Editing a nanobody against a fungal EthD domain protein

The target is an EthD domain-containing protein from the fungal order Hypocreales, and the sequence used here may be just one domain of it. The site is mostly helical, with neighbouring strands and loops, and mixes hydrophobic side chains with a few charged ones.

Target sequence: MSYVVTVLYPHREGATFDHKYYLDKHMPLVDRHWKPAGLQKWEIVDFDFSADGKAPQFSVAAVLTWKDEESSKAALAGPGGAEIVGDIVKFSSEQPIIIAGRLAATG

Starting nanobody: QVQLQESGGGLVQPGGSLRLSCAASGSTFIIFAMGWYRQAPGKQRELVAAIITNAWTYYADSVKGRFTISRDNAKNTVYLQMNSLKPEDTAVYYCTAITFTSEPIYWGQGTQVTVSS

Here is the predicted structure of the unmutated complex.
């Protein structure tokens, strides 16, 4: 059963996110380590709207779809995880929030 | 900065068990993950086990079913329970910590594990 790991970068006054580095350097690093380990796709969402009229609580999300839960756990905790987590400071002023769960349905 | 202190290494017969411990001290920033690498003489250092939470662990294929990693976040301590030890497990074992900083991996000084008759 597919498993989804969502990485959320908080939106705060003064927070920075280097989109060019992220797409040109960080995501290729993710591909090199995690595609062989069971990452099936990644999707990046740039948030620009909140229905309450305020700034969105998050600026960027990475939605990572994995073959299964075991693959996602091994990858995040394994050799590539250290390199990928350590690269975050190069593009984000904010420490991300990471949540994960099974893919319960699609439409 | 984070300082890592390993303990629990030693000499053990094949089939025996050891429990390694690693305590992190120093900075108050959050440790994302902890783990154990090992290096045998003449070999490259390899990741043996790692942990984010007790539900989020990694094991090298060579140790699956024999080694168990666990973490006590209150003590900033990681443990490696090593059962059914084999001569090929002989190595220096290094504790690691991963943080959200420009220094992504911190390393301990290492503890020797020797599995021999």
């Amino acid at each position: 059963m597919s498993y989804v790991v969502t990485v959320l970068y908080p939106h705060r006054e003064g927070a920075t996110f280097d989109h060019k580095y992220y797409l040109d350097k960080h995501m290729p690093l993710v591909d090199r380590h995690w595609k062989p380990a069971g990452l099936q796709k990644w999707e990046i969402v740039d948030f620009d709207f909140s229905a309450d009229g305020k700034a969105p609580q998050f600026s960027v999300a990475a939605v990572l779809t994995w073959k299964d839960e075991e693959s996602s756990k091994a990858a995040l905790a394994g050799p590539g995880g250290a390199e990928i987590v350590g690269d975050i400071v190069k593009f984000s002023s904010e420490q991300p929030i990471i949540i994960a769960g099974r893919l319960a349905a699609t439409g | 900065q984070v300082q890592l202190q390993e303990s629990g290494g030693g000499l053990v017969q094949p089939g025996g068990s050891l429990r390694l411990s690693c305590a992190a001290s120093g900075s108050t920033f959050i440790i994302f993950a902890m783990g154990w690498y090992r290096q045998a003489p003449g070999k490259q250092r390899e990741l043996v086990a790692a942990i984010i939470t007790n539900a989020w662990t990694y094991y090298a294929d060579s140790v699956k079913g024999r080694f168990t990693i666990s973490r006590d976040n209150a003590k900033n301590t990681v443990y490696l329970q090593m059962n059914s030890l084999k001569p090929e497990d002989t190595a220096v074992y290094y504790c690691t910590a991963i943080t959200f900083t420009s220094e992504p991996i911190y390393w301990g000084q290492g503890t020797q594990v020797t599995v021999s008759s």

Residues are numbered sequentially along each chain, not by an antibody scheme. At the start, all three binding loops (CDR1, CDR2 and CDR3) meet the target through aromatic residues and isoleucines. Every structure and effect below comes from comparing computer predictions, not from measurement.

Problem: In round 1, what does F32N do in CDR1?

Solution: The predicted effect is strongly negative, and the edit is dropped. The binder's Phe32 rests against target Val85 and Ile98, whereas with asparagine no reliable pose emerges. A small polar amide is probably poor cover for this hydrophobic patch.

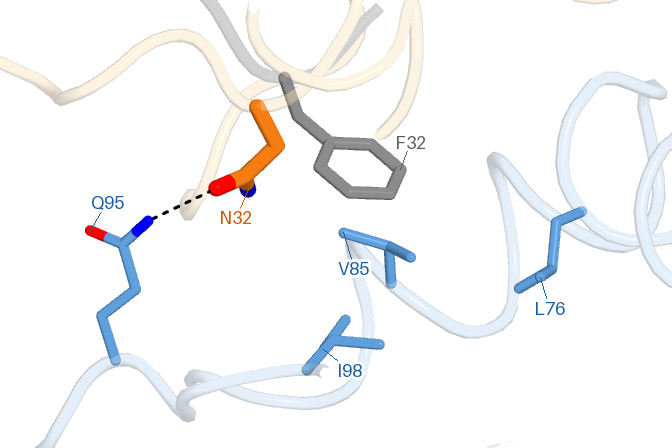
F32N, with the old side chain in gray, the new one in orange, and target Leu76, Val85, Gln95 and Ile98 in blue. Throughout, dashed lines are the polar contacts of just the one model drawn; the text follows the consensus of the predictions, so the two can differ.

Problem: How does E103P, in CDR3, fare in round 2?

Solution: It is predicted to bind better and becomes the best design so far. Neither glutamate nor proline holds a consistent target contact at this stage, so the contacts do not explain the gain.

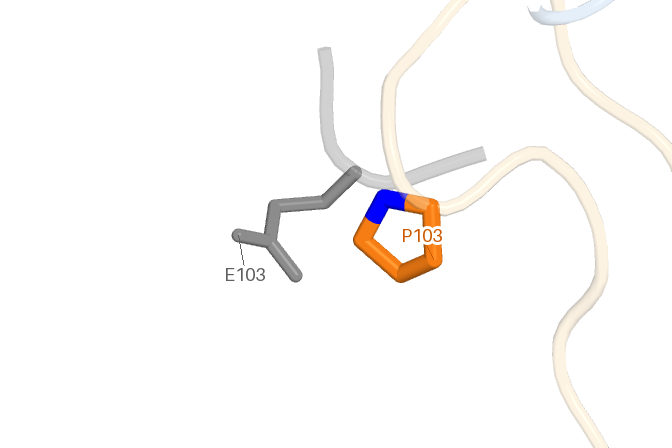
E103P, with no target residue near enough to draw.

Problem: Round 3 tries F100L in CDR3. What happens?

Solution: Computed binding goes down, so Phe100 stays. Its ring spans target Val85, Ile88, Gln95 and Pro96, while leucine reaches only Gln95. Packing shifts elsewhere, and CDR2 loses hydrogen bonds to target Glu69 and Lys73. Leucine is hydrophobic too, but seems too small for this space.

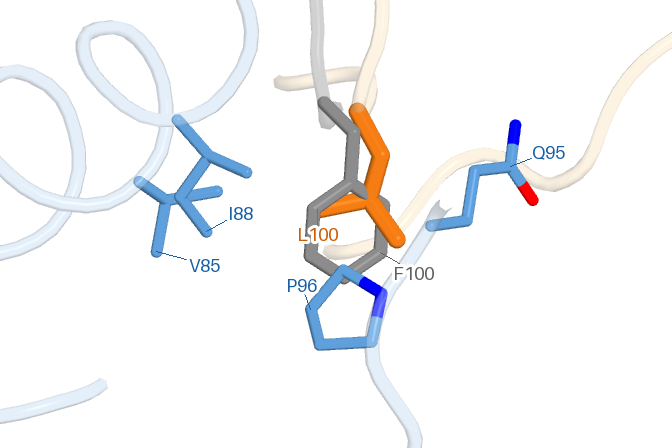
F100L beside target Val85, Ile88, Gln95 and Pro96.

Problem: What comes of W56F, in CDR2, in round 4?

Solution: The edit is predicted to be harmful and is discarded. The binder's Trp56 lies against target Tyr3, Lys73, Leu76 and Ala100 and hydrogen-bonds to Glu69. Phenylalanine keeps only Lys73, and nearby contacts rearrange, costing binder Thr57 its backbone hydrogen bond. Both the breadth of tryptophan's ring and its NH donor probably matter.

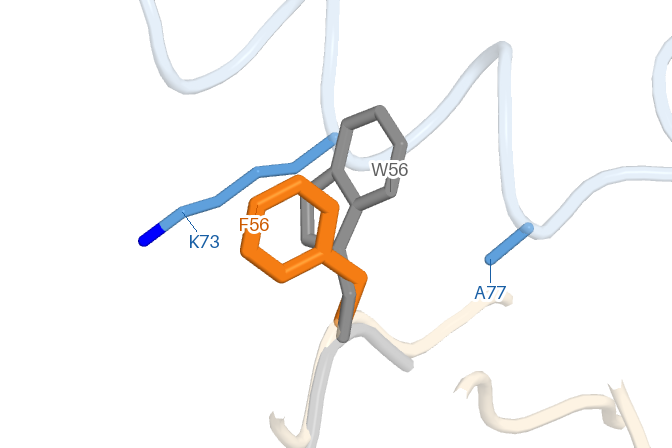
W56F with target Lys73 and Ala77, the old binder overlaid on the new pose.

Problem: Round 5 returns to CDR1 with F32R. How does arginine do?

Solution: This design is predicted to bind far worse and is set aside. In the best design so far, Phe32 contacts target Leu76, Val85 and Ile98; with arginine, the binder cannot be placed with confidence. As with asparagine, the likely trouble is a polar group on a greasy surface.

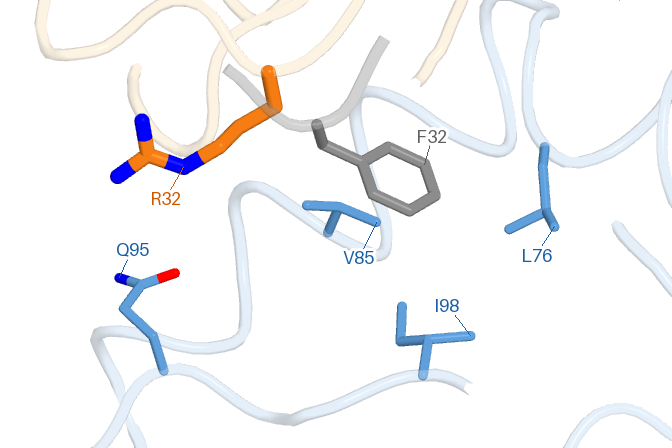
F32R beside target Leu76, Val85, Gln95 and Ile98.

Problem: What does T57E do to CDR2 in round 6?

Solution: Computed binding holds about level, and Thr57 stays. Both residues hydrogen-bond to target Lys73 through their backbone, which may be why the side chain matters little.

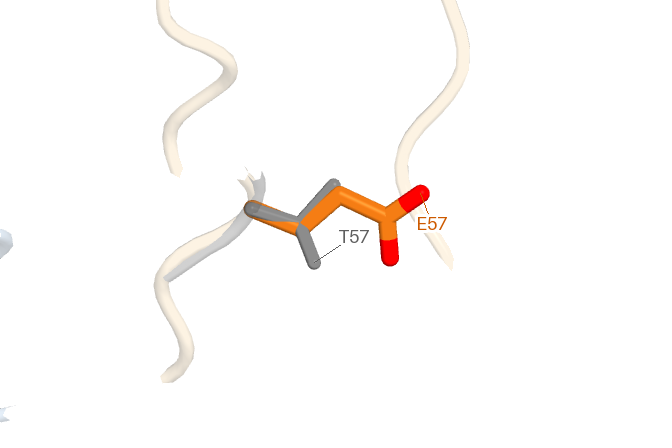
T57E, with no target residue within drawing range.

Problem: In round 7, how does P104E affect CDR3?

Solution: Computed binding goes up, and the edit joins E103P. The binder's Pro104 sits against target Ala82 and Gly86, while glutamate only grazes Ala82. Meanwhile binder Ile105 picks up target Pro79, and binder Ile98 leaves target Val85. Removing proline's constraint may let the loop settle more comfortably.

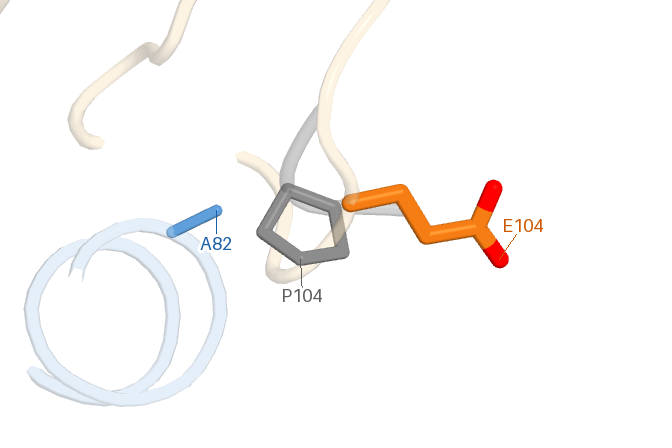
P104E with target Ala82, the old binder overlaid on the new pose.

Problem: Round 8 puts S102D into the same loop. What follows?

Solution: It is predicted to be harmless, but brings no clear gain and is not kept. Serine and aspartate both just brush target Ala82 and Gly86, neither of which offers a charged partner.

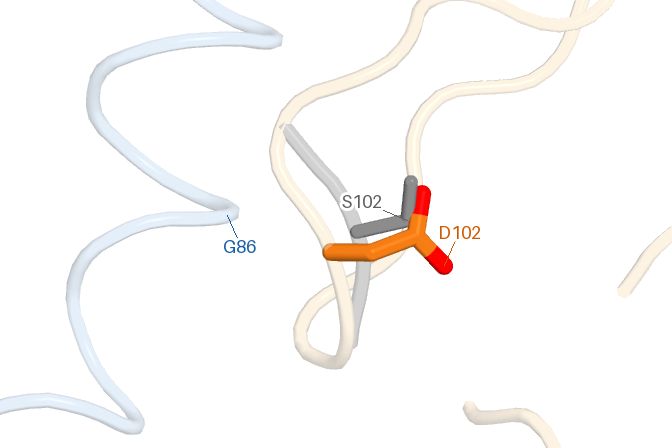
S102D near target Gly86.

Problem: What is the effect of T53M, in CDR2, in round 9?

Solution: The predicted effect is positive, and Met53 enters the best design so far. Threonine has no lasting target contact, whereas the longer methionine just reaches target Gln95. That may add a little packing, though so light a touch is an incomplete explanation.

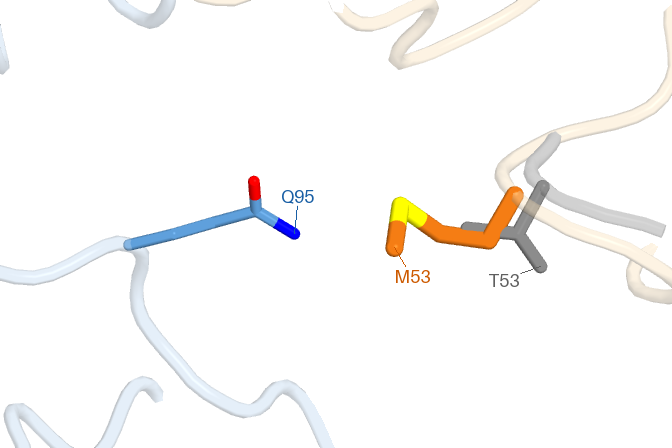
T53M near target Gln95.

Problem: How does Y58M, also in CDR2, fare in round 10?

Solution: Predicted binding is about the same, so Tyr58 remains. Methionine lies against target Lys73 and Ala74 just as tyrosine does, suggesting that this contact needs no aromatic ring.

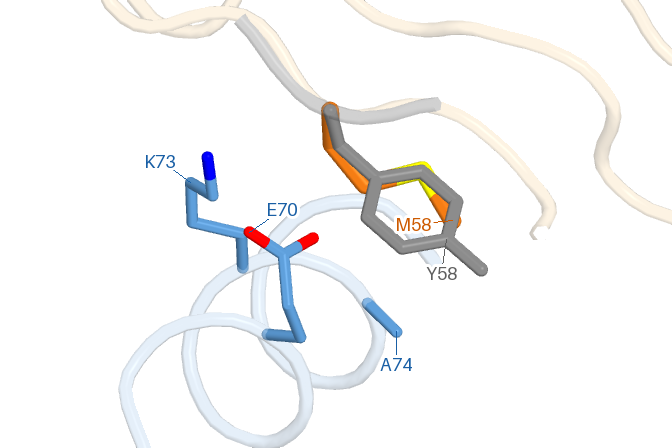
Y58M beside target Glu70, Lys73 and Ala74.

Problem: Round 11 shortens a CDR3 side chain with I105V. Does it matter?

Solution: The predicted effect is neutral, and Ile105 is retained. Both branched side chains meet target Pro79, so isoleucine's extra carbon appears dispensable.

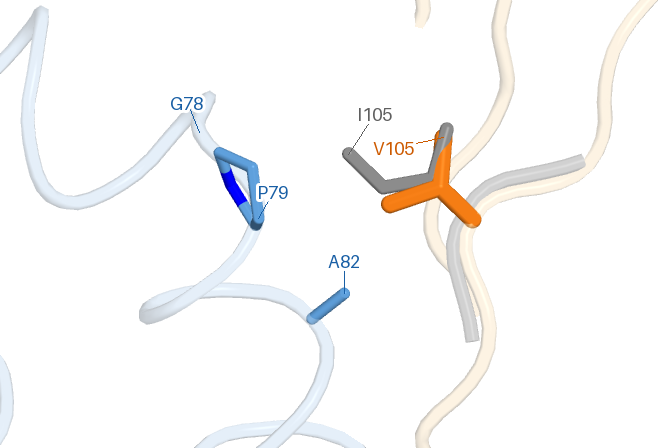
I105V beside target Gly78, Pro79 and Ala82.

Problem: What does S102E do in CDR3 in round 12?

Solution: Computed binding hardly moves, and Ser102 stays. Glutamate skims target Ala82 and Gly86, as serine and aspartate do, which fits a tolerant position at the rim of the interface.

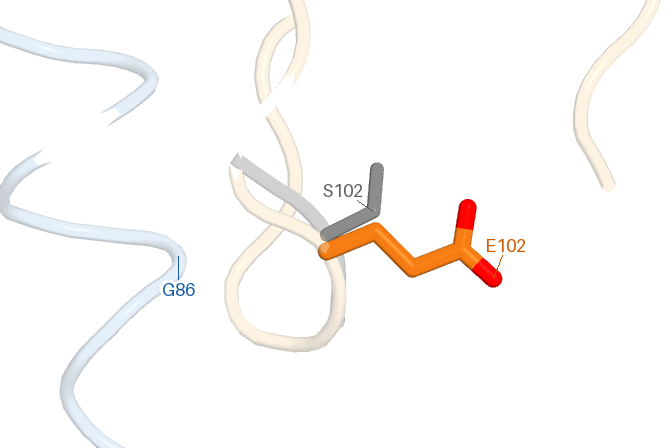
S102E near target Gly86.

Problem: In round 13, Y58R brings a positive charge to CDR2. What is the result?

Solution: The design is predicted to bind worse and is dropped. Arginine keeps tyrosine's contacts with target Lys73 and Ala74 and forms a salt bridge with Glu70. However, the binder's framework Lys64 loses its own bridge to Glu70, and a backbone hydrogen bond that now links binder Pro103 to target Glu83 disappears. The new charge pair seems merely to displace an existing one.

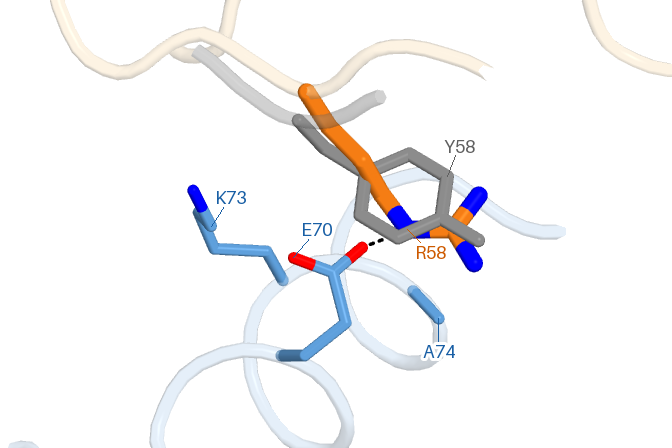
Y58R beside target Glu70, Lys73 and Ala74.

Problem: What happens with I30V, in CDR1, in round 14?

Solution: The edit is predicted to be harmless, though it is not carried forward. The faint contact between binder Ile30 and target Gln95 goes, as does that between binder Ile52 and target Ala77. Neither seems essential.

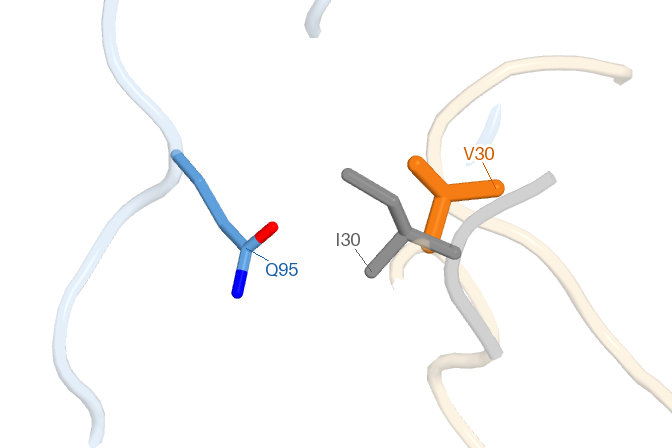
I30V near target Gln95.

Problem: Round 15 removes a CDR2 hydroxyl with Y59F. What changes?

Solution: Computed binding is essentially unchanged, and Tyr59 stays. Either ring only brushes target Glu70, so the hydroxyl probably contributes little.

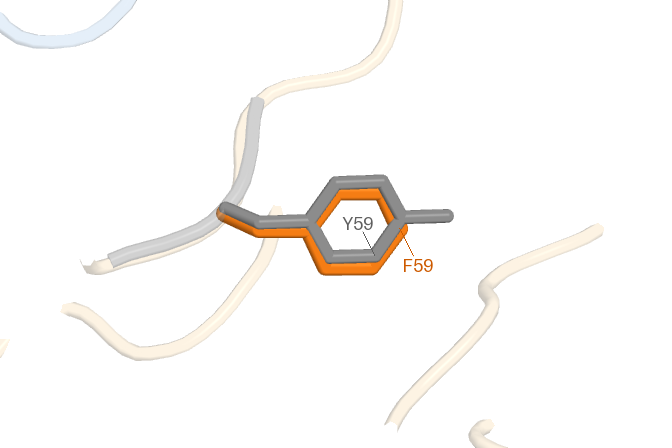
Y59F, with no target residue close enough to show.

Problem: How does P103T, in CDR3, do in round 16?

Solution: It is predicted to bind about equally well, and Pro103 is kept. Both residues touch target Glu83 and make a backbone-to-backbone hydrogen bond with it, and threonine also meets Gly86. The gain in round 2 may therefore owe less to proline's rigidity than to removing a negative charge near Glu83.

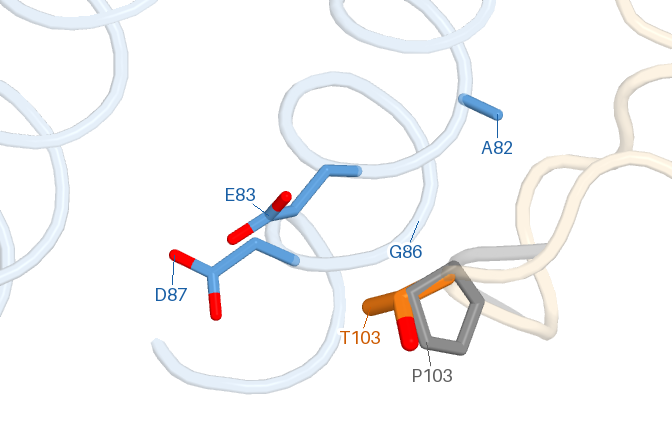
P103T beside target Ala82, Glu83, Gly86 and Asp87.

Problem: In round 17, Y58E brings a negative charge to CDR2. What does that do?

Solution: The predicted effect is negative, so Tyr58 stays. Glutamate still lies against target Lys73 and gains a salt bridge with it, but loses Ala74 and sits near the like-charged Glu70. With both charges present on the target here, an uncharged side chain seems the easier fit.

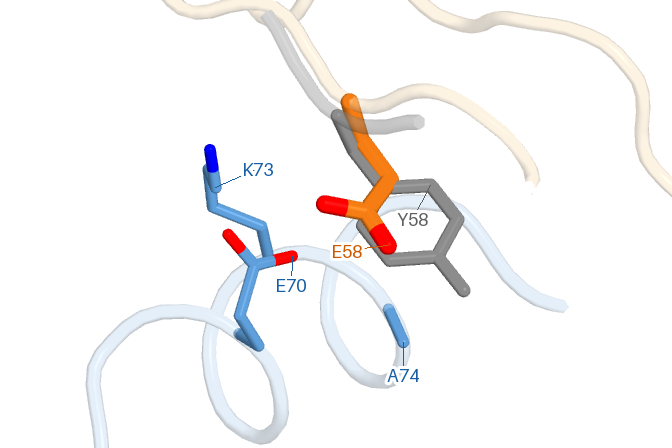
Y58E beside target Glu70, Lys73 and Ala74.

The best design overall carries T53M/E103P/P104E. It is predicted to bind far better than the starting nanobody, with a confidently modelled interface.

Final nanobody: QVQLQESGGGLVQPGGSLRLSCAASGSTFIIFAMGWYRQAPGKQRELVAAIIMNAWTYYADSVKGRFTISRDNAKNTVYLQMNSLKPEDTAVYYCTAITFTSPEIYWGQGTQVTVSS

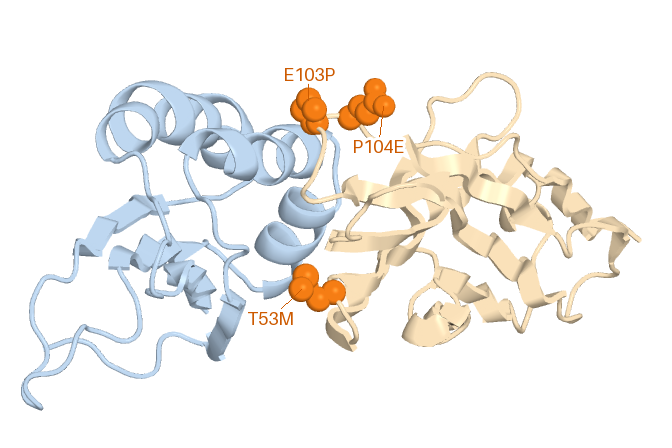
The whole final complex, with the target in pale blue, the binder in pale orange and the side chains that differ from the start as orange spheres.

For this target, the predictions favor three large aromatic anchors on the binder. Phe32 covers target Leu76, Val85 and Ile98, and Phe100 spans Val85, Ile88, Gln95 and Pro96. Trp56 lies across target Tyr3, Lys73, Leu76 and Ala100 while hydrogen-bonding to Glu69. Binder Ile52, Ile98 and Ile105 add hydrophobic packing, with valine serving equally at 105.

Around that core, they favor an uncharged tyrosine or methionine at binder position 58, leaving Lys64 paired with target Glu70. Binder positions 57 and 103 hydrogen-bond through their backbones and allow some choice of side chain. Methionine is preferred to threonine at 53, proline or threonine to glutamate at 103, and glutamate to proline at 104, while 30, 59 and 102 tolerate the edits tried. The changes to avoid, by these predictions, are polar or charged residues at 32, smaller side chains at 56 or 100, and either charge at 58, even when it makes a new salt bridge.